The target was a DUF6455 domain-containing protein from Rhodobacterales, possibly a single domain of the full protein.

Target sequence: MHSLGNPIKHFWLVQDMARSTGVDLAQARRDGRLSPEDWSAMVTRCRGCQWTEGCEHWLDANKQGADAEVPPGCANRAVFDRLRETV

The site was mostly helical. It took in target residues P7, I8, K9, F11 and W12, the adjoining loop residue N6, a second stretch comprising P36, E37, W39, S40, V43 and R47, and D60. The binder was a 119-residue nanobody, numbered here sequentially along its chain.

Starting design: EVQLVESGGGLVQPGGSLRLSCAASGRTVSDIDMGWFRQAPGQEREFVALIEKGSGSTDYSDSAKGRFTISRDNAKNTVYLQMNSLKPEDTGVYFCAAADTSPILIFYWGQGTQVTVSS

This is the structural model for those sequences.
């Protein structure tokens, strides 16, 4: 049985990763750079991530930051890198 | 459609306690993932606590651990957040959330209830 992580927890992890790396998800939504389908896929991808414990430790170490580079272990790295490039 | 209504917020002194309630309709609280978020003025919403559908397993943010307890009462279709040892940094609007993943991820939010911790 393959189960995905808790949707509330991973919603939060996606939001916290965005904050830590300087990605404004709300602005991306307003600009049409992040569709509702894209956002749903980000959360679902995070729920399937094999690096959740590492992600939580990274986020804790970076809670004061707002411009960190997206960690290579993040399942949403490509999306975050794309959104950072088009700011 | 899931509707969530929060209550129980108020003004309390540091060290005090409050119990927030989230009355749900449209879905049984044990059949949907439920949680609490909070938002301080000028800040983004932040995670506080969750309770898993079915199992009722709980998880908390670092700031909530040891002080806050999430629970549910299936007979009243209500989720609670018991907040003890409150600090001024706990001040904010507390939102109940529910997450449905069938077939796509949909979040439901309540209107929020204000908690103010002030000496």
């Amino acid at each position: 049985m393959h189960s995905l992580g808790n949707p509330i927890k991973h919603f939060w992890l996606v939001q916290d990763m965005a904050r830590s790396t300087g990605v404004d998800l709300a602005q991306a939504r307003r600009d049409g750079r992040l569709s509702p389908e894209d956002w749903s896929a980000m959360v679902t991808r995070c729920r399937g991530c094999q690096w959740t414990e590492g992600c939580e430790h990274w986020l804790d170490a970076n809670k004061q930051g707002a411009d960190a580079e997206v960690p290579p272990g993040c399942a949403n790295r490509a999306v975050f890198d794309r959104l950072r490039e088009t700011v | 459609e899931v509707q969530l209504v929060e209550s129980g917020g108020g003004l309390v002194q540091p060290g005090g306690s409050l119990r927030l309630s989230c009355a749900a309709s449209g879905r049984t609280v044990s059949d949907i993932d439920m949680g609490w978020f909070r938002q301080a003025p000028g800040q983004e919403r932040e995670f506080v606590a969750l309770i898993e559908k079915g199992s009722g397993s709980t998880d908390y943010s670092d700031s909530a651990k040891g002080r806050f307890t999430i629970s549910r009462d299936n007979a009243k279709n209500t989720v609670y957040l018991q907040m003890n040892s409150l600090k001024p940094e706990d001040t904010g609007v507390y939102f109940c959330a529910a997450a449905d993943t069938s077939p796509i991820l949909i979040f439901y939010w309540g209107q929020g209830t204000q908690v103010t911790v002030s000496s």

All structures and binding outcomes described here were computed, and none was measured. A script chose the changes and applied them to the current lead, meaning the best design up to that point.

## Design 1: F107D

The binder with F107D was predicted to bind less avidly than the starting design, which remained the current lead. In CDR3, F107 had rested against target I8 and F11, whereas the aspartate version could not be placed reliably. A carboxylate probably paid a high price for shedding water beside these nonpolar side chains.

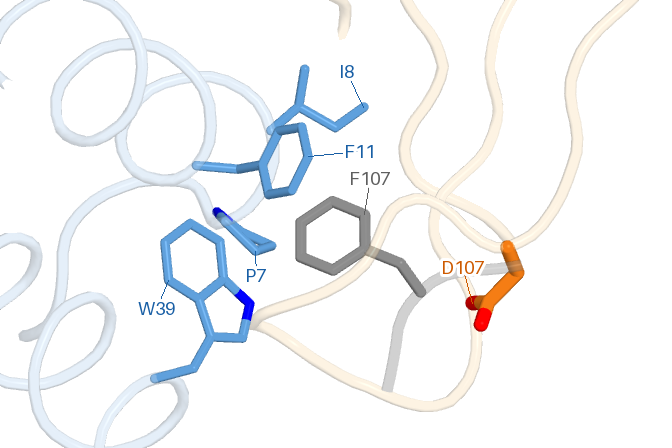
F107D is shown with target P7, I8, F11 and W39, with the old side chain gray, the new one orange and the target residues blue. These views use one predicted model apiece and draw its polar contacts as dashes; the discussion ignores those that don't recur across predictions.

## Design 2: D33Y and E52H

With D33Y and E52H installed, the nanobody was modelled as an inferior binder, and both were dropped. D33 in CDR1 had hydrogen-bonded to target N6 and lain against P7, while E52 in CDR2 had only grazed N6. No dependable complex emerged. Tyrosine may have been too bulky for aspartate's place, but its effect could not be separated from the histidine's.

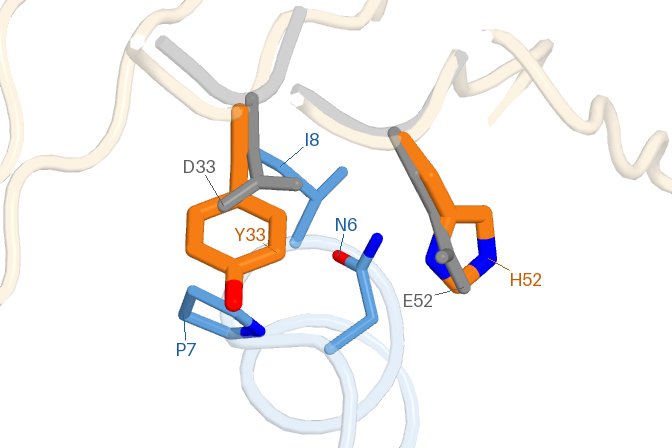
D33Y and E52H are shown with target N6, P7 and I8.

## Design 3: T101D

In the model, T101D left the binder about as sticky as before, and it was not adopted. This CDR3 position exchanged packing against target P7 for a salt bridge with target R47. The new charge pair may have roughly repaid the lost contact and the cost of desolvation.

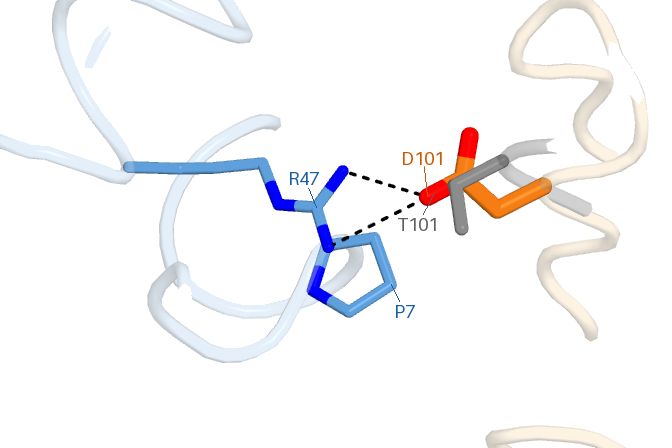
T101D is shown with target P7 and R47.

## Design 4: A99L

When the binder took on A99L, its predicted engagement was impaired, so alanine stayed. The methyl group of A99, in CDR3, had fitted against target P7 and I8. With leucine the binding geometry became uncertain, suggesting that there was little room for a larger side chain.

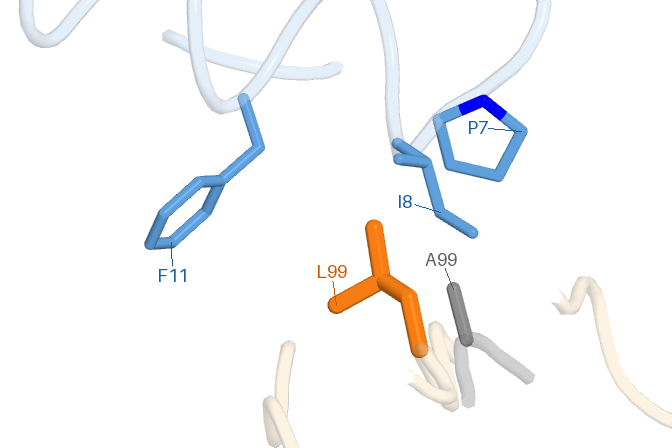
A99L is shown with target P7, I8 and F11.

## Design 5: F107M

F107M counted as a predicted winner for binding, and this design became the current lead. Methionine kept the contact with target F11 but gave up that with I8. Elsewhere, binder D33 gained contact with target I8, and binder I104 with target S40. A flexible side chain that was still nonpolar may have let the surrounding loops settle closer.

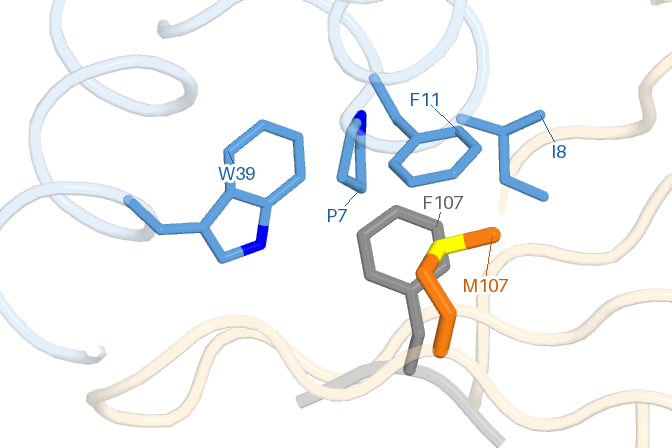
F107M is shown with target P7, I8, F11 and W39.

## Design 6: D33S and I104V

The binder with D33S and I104V was expected to bind less avidly than the current lead and was set aside. Serine stayed against target P7 and I8 but lacked the hydrogen bond to N6. In CDR3, the shorter valine scarcely reached target S40, and the backbone of binder L105 lost its hydrogen bond to that serine. Either change could have been responsible.

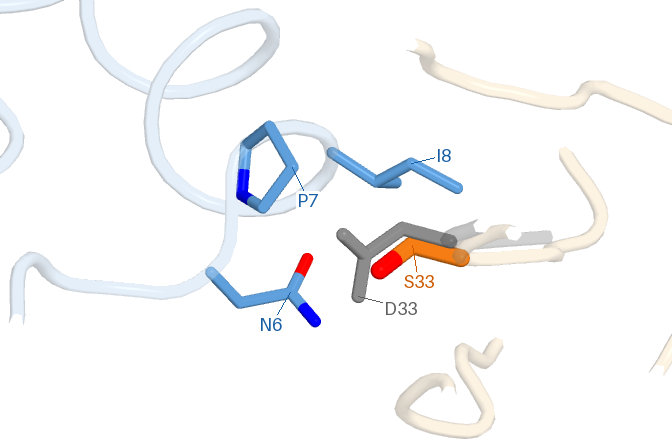
D33S is shown with target N6, P7 and I8.

## Design 7: G35T and P103D

With G35T and P103D in place, the computed result was an inferior binder, and neither was kept. Position 35 in CDR1 went from brushing target I8 to brushing I8 and W12, while position 103 in CDR3 moved its faint contact from target S40 to W39. The nanobody also sat differently on the target, so these marginal contacts explained little.

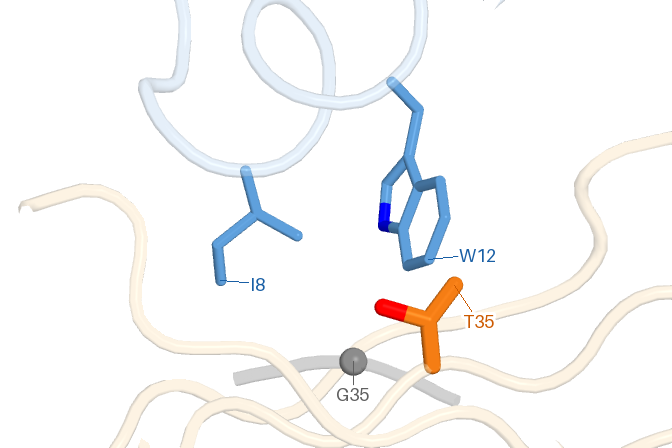
G35T is shown with target I8 and W12.

## Design 8: T101K

T101K rendered the binder less sticky in the prediction and was discarded. Lysine lost threonine's packing against target P7 and only skimmed R47. Target F11 also gained contact with binder L105 while losing it with framework F37. Since aspartate had been tolerated here, a positive charge near the target's arginine was a plausible liability.

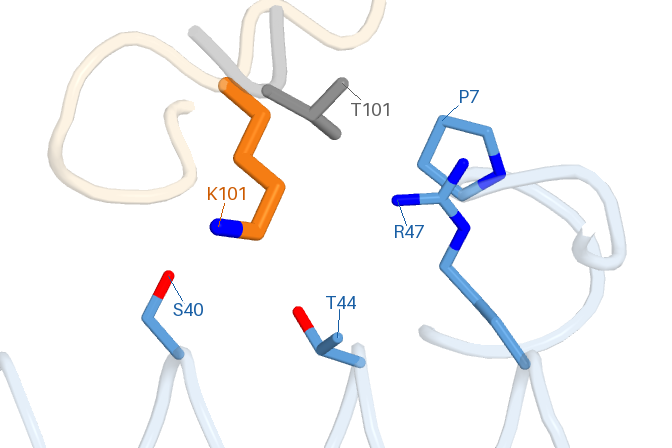
T101K is shown with target P7, S40, T44 and R47.

## Design 9: E52D and I106T

When the binder took on E52D and I106T, its modelled engagement was largely preserved, and the current lead stood. The shorter acid turned a glancing contact with target N6 into a hydrogen bond, which may have been worth little more than a bond to water. Position 106 in CDR3 had no lasting target contact as either residue.

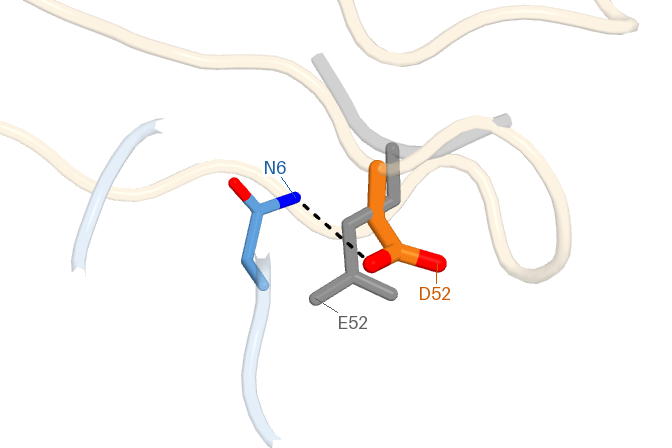
E52D is shown with target N6.

## Design 10: D33W and M107I

The pairing of D33W and M107I was a predicted loser for binding and went no further. Tryptophan still lay against target P7 and I8 but made no hydrogen bond to N6, which bonded to binder E52 instead. Isoleucine retained the contact with target F11, and the salt bridge between binder D59 and target K9 disappeared. The bulky indole or the stiffer, branched isoleucine may have fitted poorly.

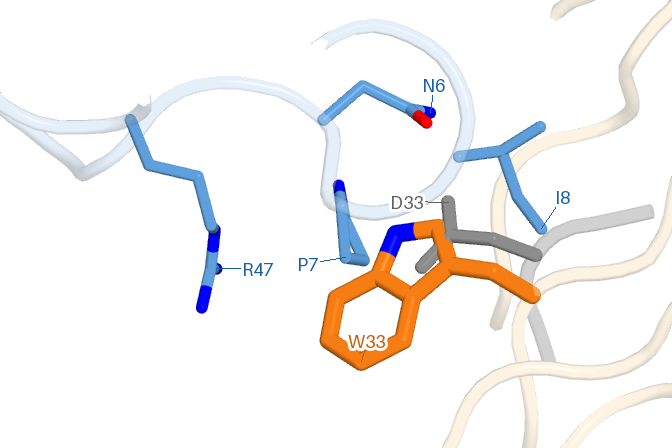
D33W is shown with target N6, P7, I8 and R47.

## Design 11: T101Y and L105Q

The binder with T101Y and L105Q was predicted to bind far less avidly than the current lead and was rejected. T101 had touched target P7, while L105 had nestled against target W39 and V43 with its backbone bonded to S40. The new design gave no trustworthy binding arrangement. A polar amide probably suited that hydrophobic patch badly, although crowding by tyrosine could also have contributed.

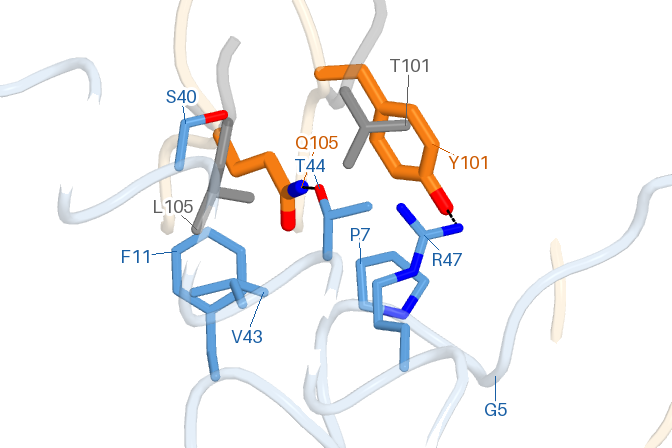
L105Q and T101Y are shown with target residues including P7, F11, S40, V43 and R47.

## Design 12: L50Y

With L50Y installed, the nanobody was computed to be a roughly equivalent binder, and leucine was retained. Both side chains at this CDR2 position met target N6, I8 and K9. Binder D33 lost contact with target I8, and binder D59 lost its salt bridge to target K9. Either those interactions mattered little or the larger ring compensated.

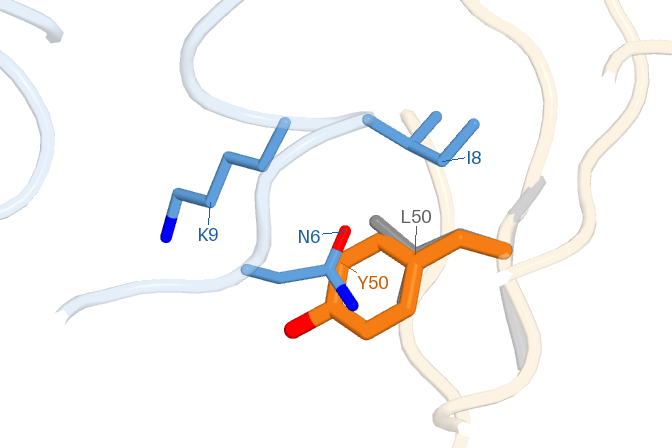
L50Y is shown with target N6, I8 and K9.

## Design 13: T101P and L105F

Together, T101P and L105F made the modelled binder stickier, and this design became the current lead. Proline kept the contact with target P7. Phenylalanine preserved leucine's interactions and extended its packing to target P7, F11 and S40, bridging both stretches of the site. Binder I104 shifted from target S40 to P36 and E37, and binder M107 reached target I8. The ring probably filled the hydrophobic surface better and proline may have steadied CDR3, but neither change was tested alone.

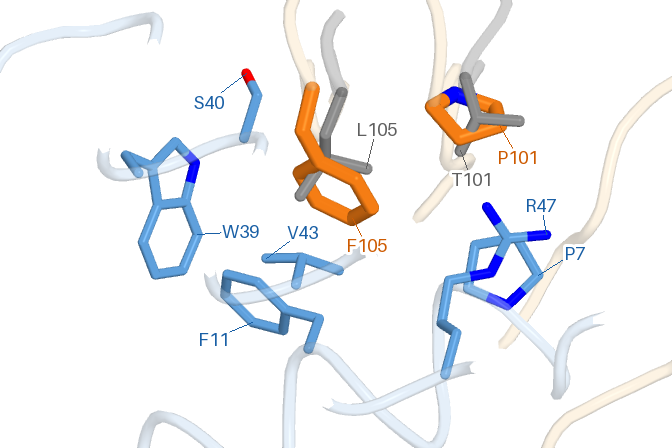
L105F and T101P are shown with target P7, F11, W39, S40, V43 and R47.

## Design 14: L50I and I104V

Once the binder took on L50I and I104V, its predicted engagement was severely impaired, and both were dropped. Isoleucine at 50 still met target N6 and I8 but missed K9. Valine at 104 only grazed target P36 and S40, where its predecessor had pressed against P36 and E37. Framework F37 also lost target F11, and framework F47 lost target I8. These seemingly conservative changes apparently loosened packing across the interface.

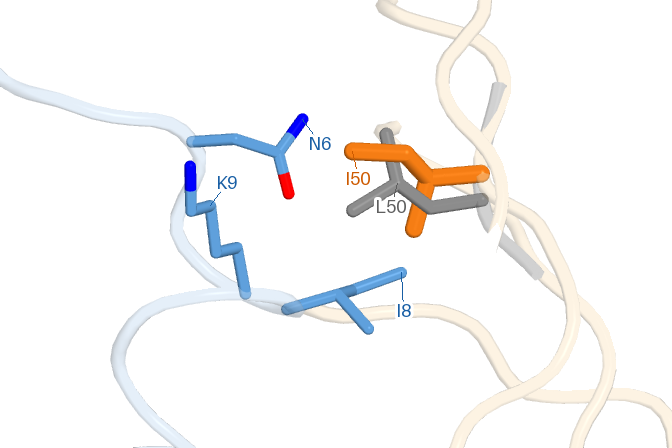
L50I is shown with target N6, I8 and K9.

## Design 15: F105M

F105M rated as a loser for computed binding, so phenylalanine stayed. Methionine held most of the same contacts and added a backbone hydrogen bond to target W39, but no longer reached target P7. This isolated change suggested that the breadth and rigidity of the aromatic ring were useful here.

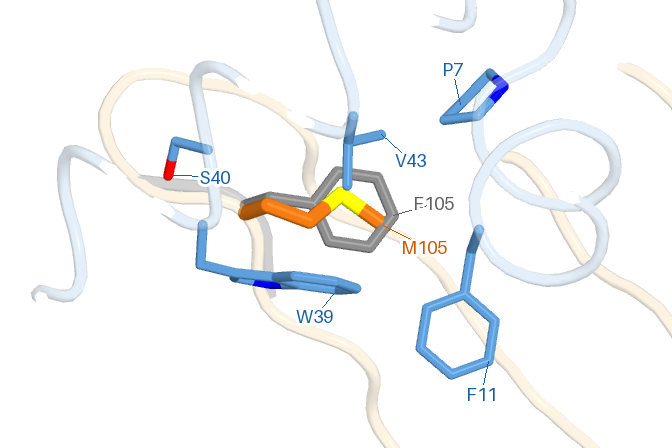
F105M is shown with target P7, F11, W39, S40 and V43.

## Design 16: P103G and I106T

The binder with P103G and I106T was expected to bind more avidly than the current lead and replaced it. Before and after, position 103 merely brushed target S40 and position 106 made no persistent contact. The gains lay nearby, as binder P101 met target R47 and the backbone of binder F105 hydrogen-bonded to target W39. Glycine may have allowed CDR3 to relax into place, though a contribution from threonine could not be excluded.

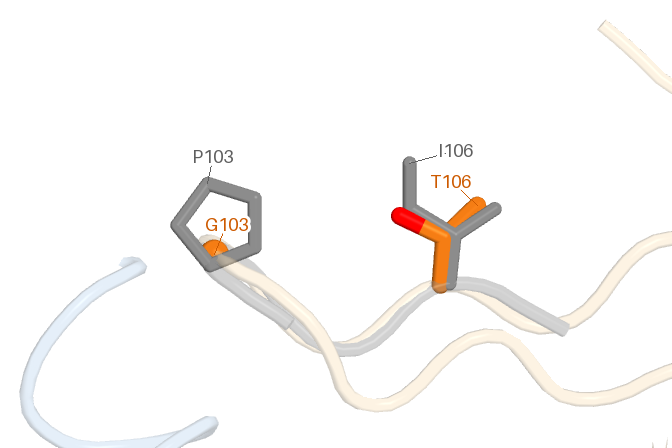
P103G and I106T are shown, with no target residue near enough to draw.

## Design 17: T28S and E52D

With T28S and E52D installed, the prediction was for an essentially equivalent binder, and neither was carried forward. Position 28 in CDR1 had no stable target contact in either form. Aspartate at 52 again formed a hydrogen bond to target N6, which glutamate had hardly touched, and again no net benefit appeared.

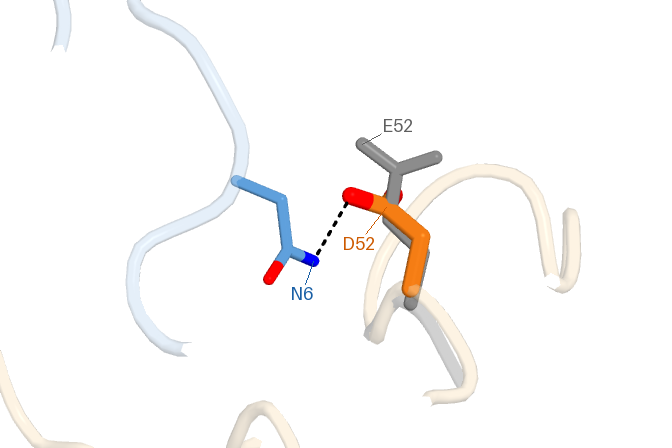
E52D is shown with target N6.

## Final design and lessons

Design 16 was the best overall, carrying T101P, P103G, L105F, I106T and F107M, all in CDR3. It was predicted to bind far better than the starting design, and its interface was modelled with confidence.

Final sequence: EVQLVESGGGLVQPGGSLRLSCAASGRTVSDIDMGWFRQAPGQEREFVALIEKGSGSTDYSDSAKGRFTISRDNAKNTVYLQMNSLKPEDTGVYFCAAADPSGIFTMYWGQGTQVTVSS

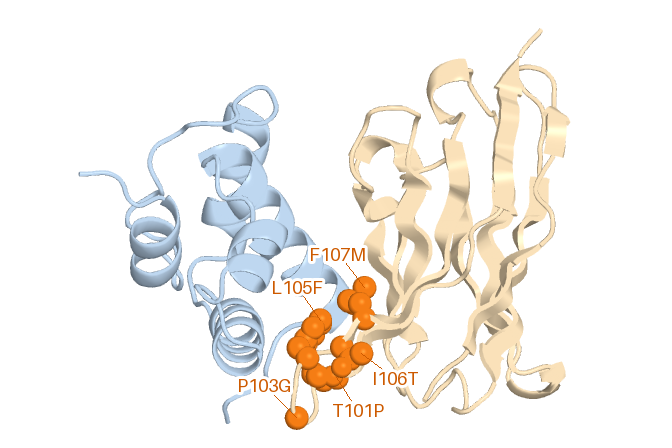
The whole final complex is shown with the target pale blue, the binder pale orange and the side chains that differ from the start as orange spheres.

The predictions favored a binder that covered target P7, I8, F11 and W12 with nonpolar side chains and reached across to W39 and V43. Framework F37, F47 and W109 supplied an aromatic base, though they were never varied. In CDR3, the preferred pattern was a small residue at 99, an aromatic ring at 105 with its backbone bonded to target W39 and S40, and a flexible hydrophobic residue at 107. Proline at 101, glycine at 103 and threonine at 106 arrived in paired changes and may have helped shape the loop.

The predictions also favored keeping binder D33 beside target N6, a full-length isoleucine at 104, and a side chain at 50 that reached target K9, although the setbacks at those positions all involved paired changes. They argued against extra bulk at 99, positive charge at 101, negative charge at 107 and, less certainly, a polar side chain at 105. A new salt bridge or hydrogen bond did not reliably improve predicted binding, whereas every advance came with new packing contacts.